# Tuning a nanobody against a bacterial CdiI immunity protein

An aspartate sits on a helix near the N terminus of this target, a bacterial CdiI immunity protein domain-containing protein. Its negative charge lies beside a hydrophobic patch of methionine, valine and leucine side chains, and the starting nanobody reached across both. Every structure and outcome described here was computed, and none has been confirmed by experiment.

Target sequence: MVLEDLIEMLESTDSNTVVKNGFNHPHSYRGFYRDLAFEPARNVRVEDMLADARSALGETFEGWKGGDYTMGRYTECWLSIEGESSGEILGRLLVTYMLGDVA

Starting nanobody: EVQLAESGGGLVEPGGSLRLSCAASGRNFKSLFMGWGRQAPGKQRELVATIFLHGSLSYVDSVKGRFTISRDNAKNTVYLQMNSLKPEDTAVYYCNAFATVGDSPGTASWGQGTQVTVSS

In silico complex, binder last:
């Protein structure tokens, strides 16, 4: 899921909806510094996730080993895995949650 | 709003191939995030593949390099090409859609499911 898809999904959703397994804190993805990553977060509002996603658009982040990387509309989004330089594609997690698959 | 109809499931030998189809009804097909989930007996449903609005794709790791999701906007249809099938791929496969516009934006739909069985 690219950043534009993520923003459009969150904009289409009720801003007061609480997502049990969401995200916060945008940064450069450690697995590929040109990509955007977010930290896992529990019980976050759509409004707060949308604010974090929007704040990353056009923003420049320092990579884990240095360098500056500017995020755009078509930047791929990831969810960081704790203690890893890898992650999951963020959109898969959010689509699962928004599809109501977790009762 | 959106109605989903899956087809193409069946029984296949290990190493075989199947192509699943999902026909979507509705005005806003191009504004749907679409994908496939599966549920094996005694397991939770998992997302398998998703196709987003701006051309990015997502796959669960266990199917990468074997499965391919695609869409045909002219036919309002999403496909899952499943190659090199394994017994572990045995499940009911469900089409899904997430609407970003229309009468009920921010909502999701699931199809009725199609059985895929991989057995020697």
């Amino acid at each position: 899921m690219v950043l534009e898809d993520l923003i459009e999904m969150l904009e289409s959703t009720d801003s007061n909806t609480v997502v049990k397994n969401g995200f916060n804190h945008p940064h450069s993805y450690r697995g590929f510094y040109r990509d955007l990553a977010f930290e896992p977060a529990r019980n976050v509002r759509v409004e707060d996730m949308l604010a974090d996603a929007r704040s990353a658009l056009g923003e420049t982040f320092e990579g884990w080993k240095g360098g500056d990387y500017t995020m755009g509309r078509y930047t791929e989004c990831w969810l960081s895995i704790e203690g890893e330089s890898s992650g999951e594609i963020l959109g898969r997690l959010l689509v699962t949650y928004m599809l109501g698959d977790v009762a | 709003e959106v109605q989903l109809a899956e087809s193409g499931g069946g029984l296949v030998e290990p190493g075989g191939s199947l192509r699943l189809s999902c026909a979507a009804s509705g005005r806003n097909f191009k504004s749907l995030f679409m994908g496939w989930g599966r549920q094996a007996p005694g397991k939770q449903r998992e997302l398998v593949a998703t196709i987003f609005l701006h051309g990015s794709l997502s796959y669960v790791d266990s199917v990468k390099g074997r499965f391919t999701i695609s869409r045909d906007n002219a036919k309002n249809t999403v496909y899952l090409q499943m190659n090199s099938l394994k017994p572990e791929d045995t499940a009911v496969y469900y089409c899904n859609a997430f609407a970003t516009v229309g009468d009920s934006p921010g909502t999701a739909s699931w199809g009725q499911g199609t059985q895929v069985t991989v057995s020697s």

Residues are numbered sequentially along each chain, with no antibody numbering scheme. The aspartate is the target's D5, which was hydrogen bonded to the backbone of L53 and H54 in the nanobody's CDR2 loop. The nanobody's F33, L47, F52, F98 and W110 covered the target's M1, M9, V95, M98 and L99. Each variant was made from the current lead, meaning the best design up to that point.

## F98→I

In CDR3, F98 rested against the target's M9 and M98. Replacing it with isoleucine was predicted to impair binding, and the starting design remained the current lead.

I98 touched the target's V95, M98 and L99 but no longer reached M9. The shorter, branched side chain probably could not span both methionines as the ring had.

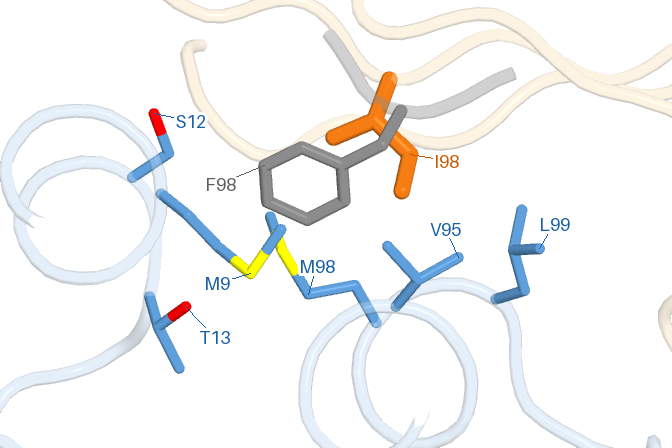
F98→I, with the old side chain in gray, the new one in orange, and target residues including M9, V95, M98 and L99 in blue. These views use one predicted model apiece and draw its polar contacts as dashes; some don't hold up in repeat predictions, and the text doesn't count them.

## S58→R and P105→F

S58 in CDR2 only grazed the target's R92, and P105 in CDR3 just reached the target's S12. With arginine and phenylalanine in their places, binding was predicted to be severely impaired.

The variant had no reliable modelled position on the target and was dropped. Repulsion between arginines or a change in CDR3 shape could be responsible, but the two substitutions cannot be separated.

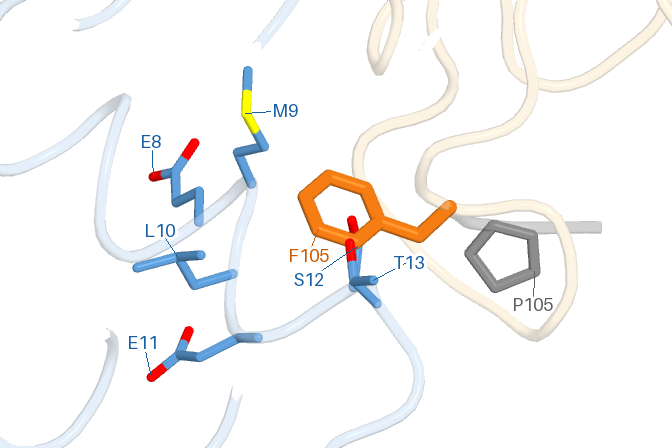
P105→F, laid onto the earlier design's pose beside target residues E8 through T13.

## F33→M and G106→K

This variant put methionine at F33, a CDR1 residue lying against the target's D5 and M9, and lysine at G106, whose CDR3 backbone was hydrogen bonded to that of the target's S12. The pair was predicted to impair binding greatly and was not kept.

The modelled complex was too uncertain to show new contacts. Losing a flat ring and crowding a close backbone approach are both plausible causes.

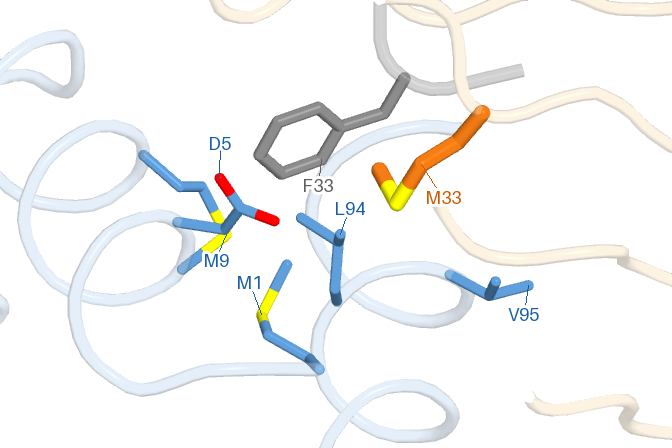
F33→M near the target's M1, D5, M9 and V95.

## S56→N and A108→T

S56 in CDR2 touched the target's M1 and formed a hydrogen bond to its backbone, while A108 in CDR3 brushed the target's M98 and L99. Changing them to asparagine and threonine was predicted to impair binding sharply, so the current lead stood.

Both replacements are a little larger than the originals, but without a trustworthy structure, the contacts offer no explanation.

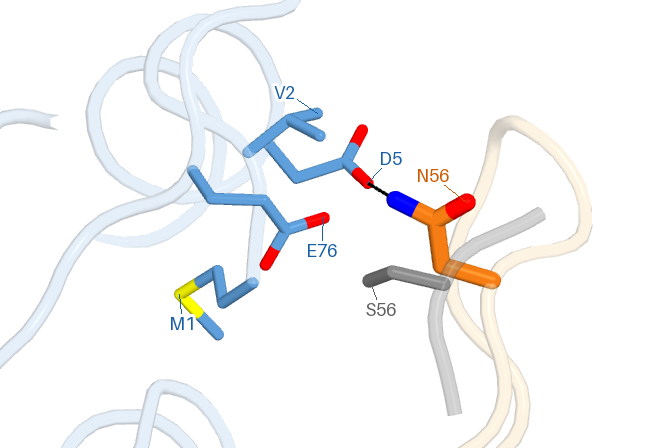
S56→N alongside the target's M1, V2, D5 and E76.

## A97→P

A97, at the base of CDR3, had no consistent contact with the target. Proline here was predicted to impair binding severely and was discarded.

No convincing arrangement of the complex emerged. Proline restricts the backbone and lacks an amide hydrogen, so it may have distorted the segment that presents the nanobody's N96 and F98.

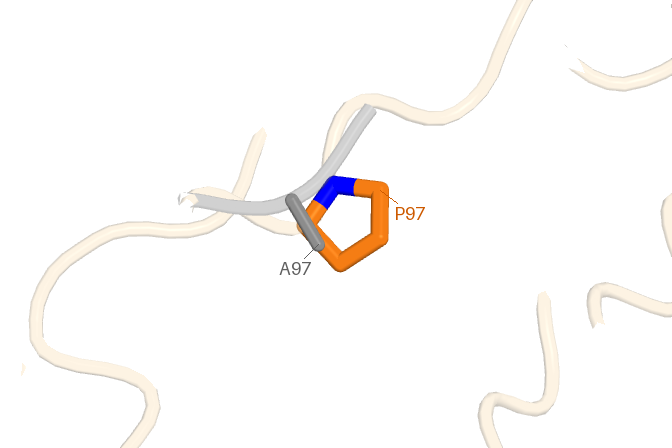
A97→P, laid onto the earlier design's pose, with no target residue close enough to be drawn.

## S58→L

Leucine replaced S58, the CDR2 serine at the edge of the target's R92. This substitution was predicted to improve binding, and the variant became the current lead.

L58 settled against the target's E88 and G91. Glycine has no side chain, so leucine probably filled space over G91 that serine had left open. The nanobody's F33 also exchanged its contact with the target's D5 for the more hydrophobic V95 and L99.

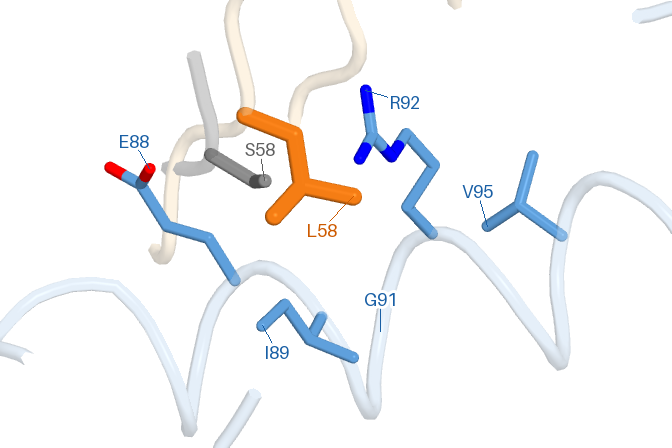
S58→L with the target's E88, G91, R92 and V95.

## F52→L and T100→M

F52 in CDR2 now lay among the target's M1, D5, M9 and V95, whereas T100 in CDR3 scarcely met the target's S12. Substituting leucine and methionine, respectively, was predicted to impair binding by a wide margin. Neither was retained.

The nanobody could not be placed with confidence. Loss of the well-surrounded ring seems the likelier cause, although this pair does not isolate it.

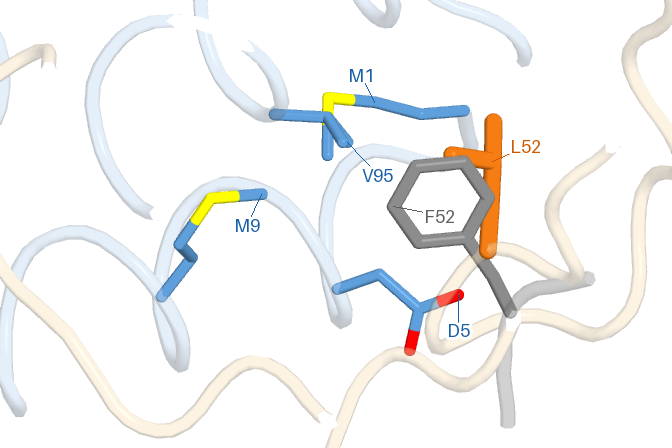
F52→L, overlaid on the earlier design's pose with the target's M1, D5, M9 and V95.

## S56→P and T100→V

Proline replaced S56, which leaned on the target's M1, and valine replaced T100, on the fringe of the target's S12. Together they were predicted to impair binding heavily, leaving the current lead unchanged.

There was no dependable structure to inspect. Proline might have bent the CDR2 turn facing the target's D5, though this variant alone cannot clear valine.

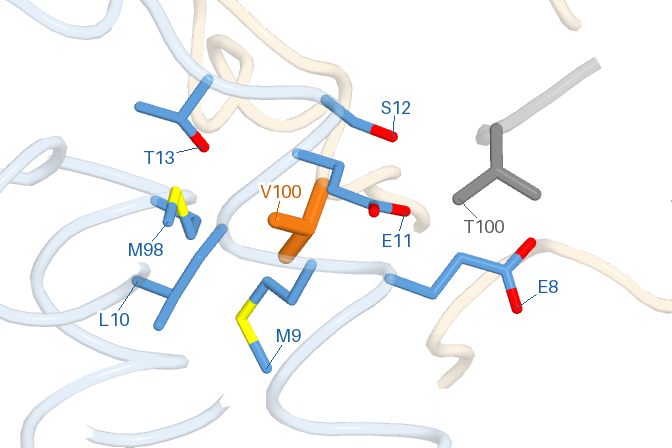
T100→V, laid onto the earlier design's pose near the target's M9, S12 and M98.

## S56→G and G106→A

Here S56, against the target's M1, became glycine, and G106, by now only lightly touching the target's S12, became alanine. Binding was predicted to improve, and both substitutions joined L58 in the current lead.

G56 merely skimmed the target's D5. A106 nestled against the target's S12 with a hydrogen bond between their backbones, and neighboring P105 reached the target's D14. Alanine may have steadied this stretch of CDR3, but the credit belongs to the pair.

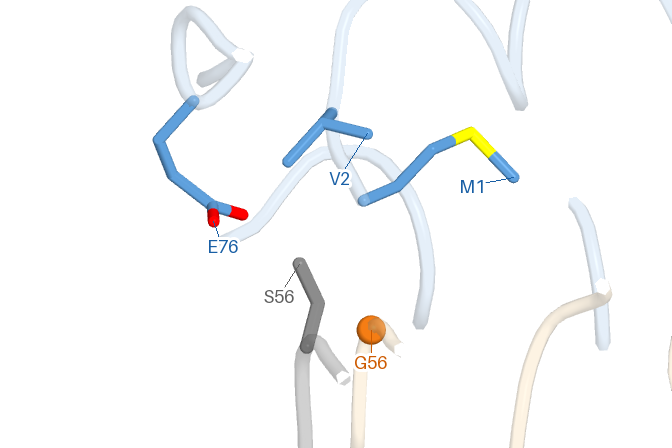
S56→G beside the target's M1, V2 and E76.

## L32→Y

L32 in CDR1 spanned E8, M9 and S12 on one face of a target helix. Tyrosine in its place was predicted to impair binding greatly and was set aside.

Of those target residues, Y32 kept only E8. The long, rigid ring probably could not lie along the helix as a compact aliphatic side chain did. A new salt bridge between the nanobody's K64 and the target's E88 did not compensate.

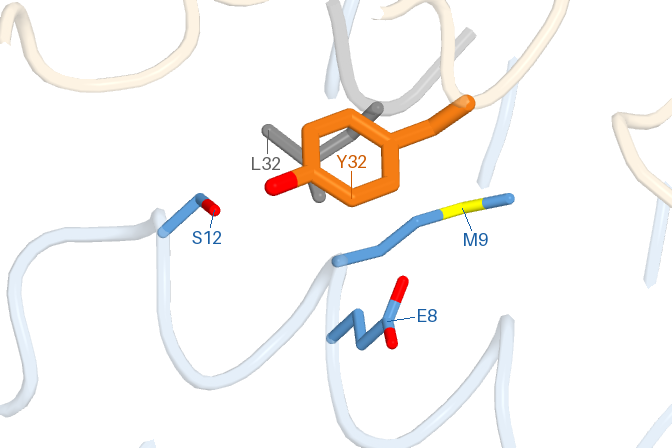
L32→Y with the target's E8, M9 and S12.

## F33→Y and F52→V

F33 covered the target's M9, V95, M98 and L99, and F52 met the target's M1, D5 and V95. Turning the former into tyrosine and the latter into valine was predicted to impair binding severely, so both phenylalanines stayed.

Y33 preserved its contacts and added a hydrogen bond to the backbone of the target's V95. V52 hardly reached the target's M1 and D5. That suggests a gap left by valine, although a cost from burying tyrosine's hydroxyl cannot be excluded.

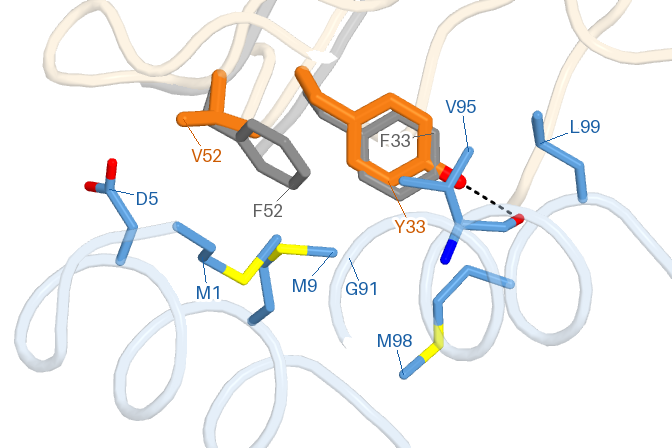
F33→Y and F52→V among the target's M1, D5, M9, V95, M98 and L99.

## Y59→R and P105→I

The backbone of Y59 in CDR2 was hydrogen bonded to the target's R92, and P105 rested on the target's D14. A variant carrying arginine and isoleucine at these positions was predicted to impair binding sharply and went no further.

R59 had no lasting target contact, and I105 only grazed the target's S12. The nanobody's L32 and F98 both lost the target's M9, suggesting that one or both substitutions disturbed the wider interface.

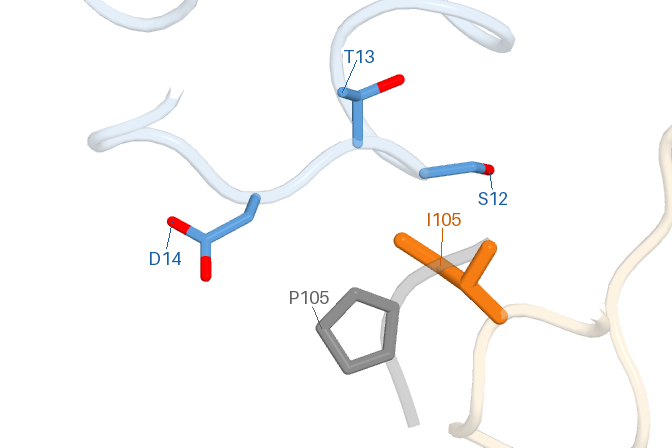
P105→I next to the target's S12, T13 and D14.

## L32→I and G56→S

Isoleucine replaced L32, which lay across the target's E8, M9 and S12, while G56, faintly touching the target's D5, returned to serine. The combination was predicted to improve binding and became the current lead.

I32 kept the same partners. S56 pressed against the target's M1 and D5, formed a hydrogen bond to the backbone of the target's V2, and bonded to D5 through both its side chain and backbone. The nanobody's G55 backbone also engaged that aspartate, and its D61 formed a salt bridge with the target's R92. The richer polar network may explain the gain, though neither substitution was tested alone.

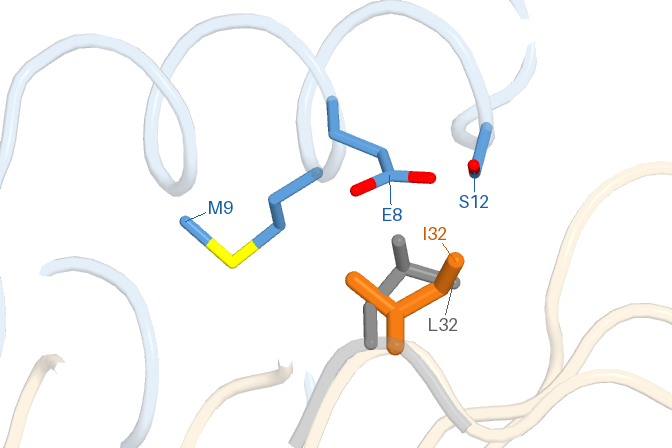
L32→I beside the target's E8, M9 and S12.

## L58→T and A106→G

L58 covered the target's G91, and A106 both touched the target's S12 and bonded to its backbone. Shrinking them to threonine and glycine was predicted to impair binding, and the current lead held.

T58 barely reached the target's G91 and R92, while G106 kept the hydrogen bond but lost the packing. The salt bridge to the target's R92 also disappeared. A looser fit at either position could account for the result.

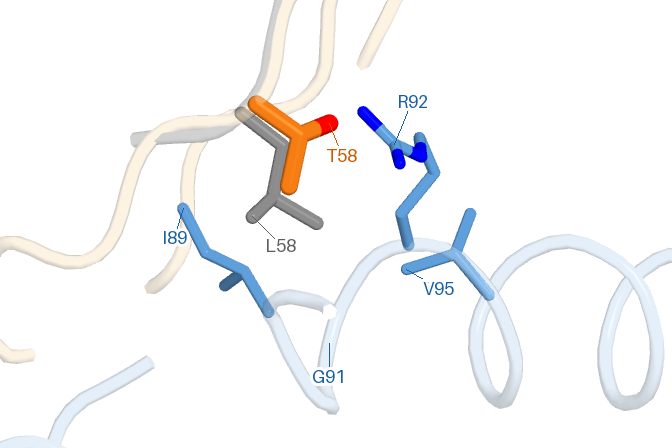
L58→T near the target's I89, G91, R92 and V95.

## S56→R

Arginine replaced S56, which touched the target's M1 and was hydrogen bonded to the target's V2 and D5. The change was predicted to impair binding, so serine remained.

R56 formed salt bridges with the target's E4 and D5 and touched its V2 and Y74. Complementary charge apparently did not make up for serine's close hydrogen bonds and for losses elsewhere, including a salt bridge from the nanobody's R45 to the target's D101.

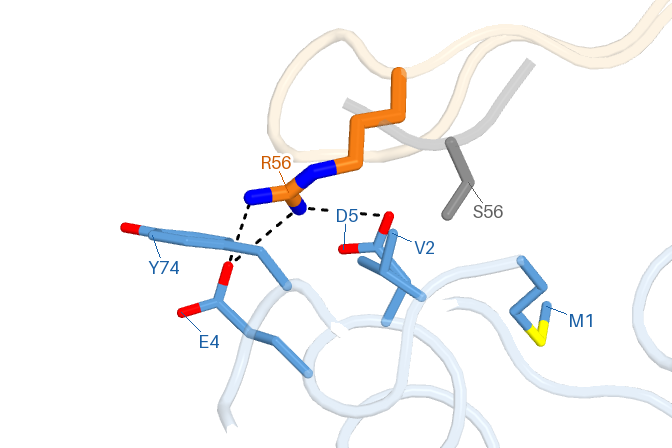
S56→R with the target's M1, V2, E4, D5 and Y74.

## T100→V and D103→G

In CDR3, T100 just brushed the target's S12, and D103 had no regular target partner. Valine and glycine at these positions left predicted binding essentially unchanged and were not carried forward.

V100 was as marginal as the threonine, and G103 remained unengaged, which probably explains the tolerance. This also points toward proline as the trouble in the earlier pairing of S56→P with T100→V.

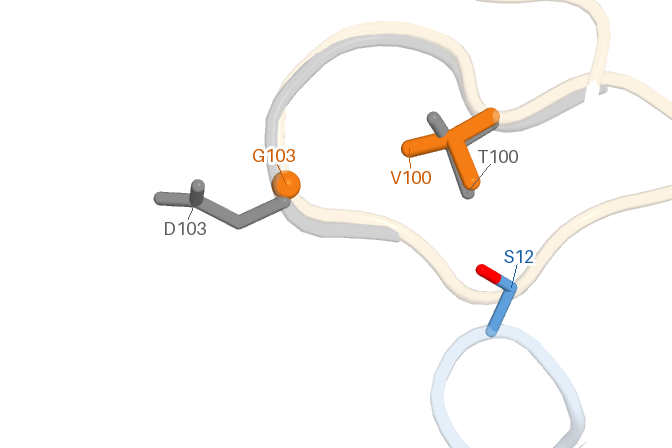
T100→V and D103→G with the target's S12.

## F52→N

F52, surrounded by the target's M1, D5, M9 and V95, was changed to asparagine. On its own, this was predicted to impair binding greatly, and it was rejected.

N52 formed a hydrogen bond to the target's D5 but gave up the hydrophobic contacts. Consistent with the leucine and valine variants, this position appears to need a large nonpolar ring.

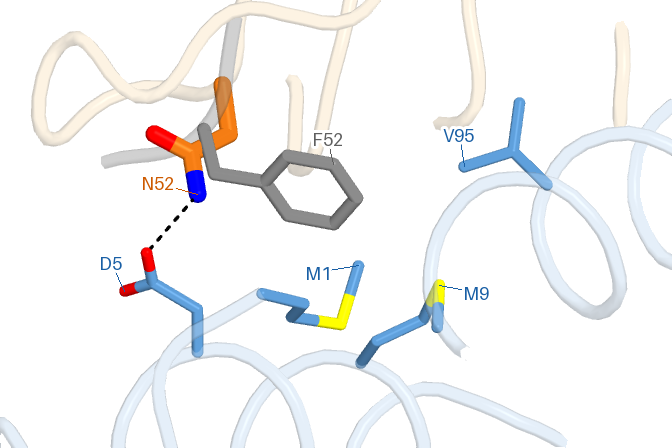
F52→N among the target's M1, D5, M9 and V95.

## S56→L and P105→L

Leucines replaced both S56, which engaged the target's M1, V2 and D5, and P105, which sat against the target's D14. Binding was predicted to be severely impaired, and the current lead was kept.

L56 touched only the target's M1, and L105 shifted to the target's S12. The nanobody's L53 and H54 lost their backbone hydrogen bonds to the target's D5. Disruption of the CDR2 turn is a likely cause, but removing the proline may also have contributed.

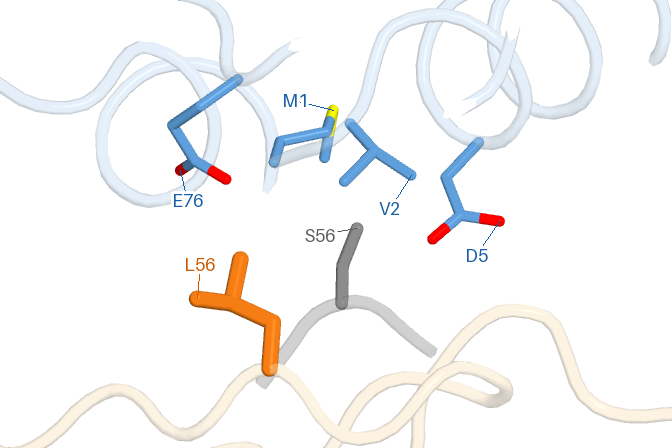
S56→L near the target's M1, V2, D5 and E76.

## The final design

The best design was the variant produced by L32→I and G56→S. Because position 56 had returned to serine, it differed from the start only by L32→I, S58→L and G106→A, which together were predicted to improve binding greatly.

Final nanobody: EVQLAESGGGLVEPGGSLRLSCAASGRNFKSIFMGWGRQAPGKQRELVATIFLHGSLLYVDSVKGRFTISRDNAKNTVYLQMNSLKPEDTAVYYCNAFATVGDSPATASWGQGTQVTVSS

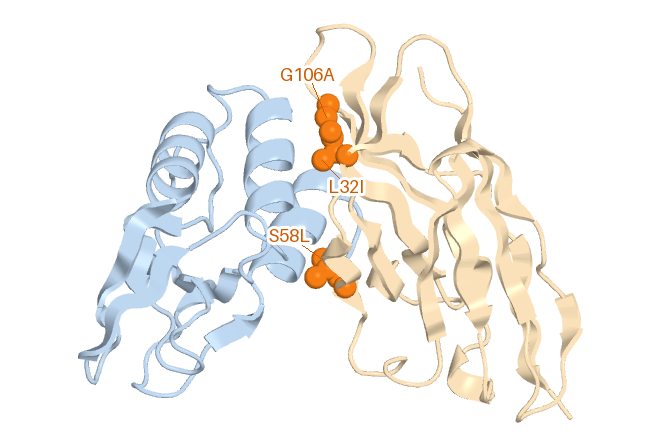
The whole final complex, with the target in pale blue, the nanobody in pale orange, and side chains that differ from the start as orange spheres.

## What this target wants from a binder

The predictions favor a CDR2 turn that surrounds the target's D5 with backbone hydrogen bonds from binder positions 53 to 56. A small residue suits position 56, where serine can add its hydroxyl. Next door, the target's hydrophobic patch is best served by the binder's aromatic F33, F52 and F98, supported by framework L47 and W110. Single substitutions back the need for rings at 52 and 98, while the case for F33 rests mainly on its contacts.

Around that core, the predictions favor modest nonpolar side chains: isoleucine or leucine at binder position 32 along the target's helix, leucine at 58 over the target's G91, and alanine at 106 against the target's S12. At the rim, the binder's K30, R45 and D61 formed modelled salt bridges with the target's E8, D101 and R92, respectively.

The changes to avoid in the binder are shrinking the core rings, placing tyrosine at 32, enlarging 56, and introducing proline at 97. Keeping P105 also looks prudent, although it was never changed alone. A new salt bridge or hydrogen bond was generally a poor trade in these predictions when it came at the expense of close packing.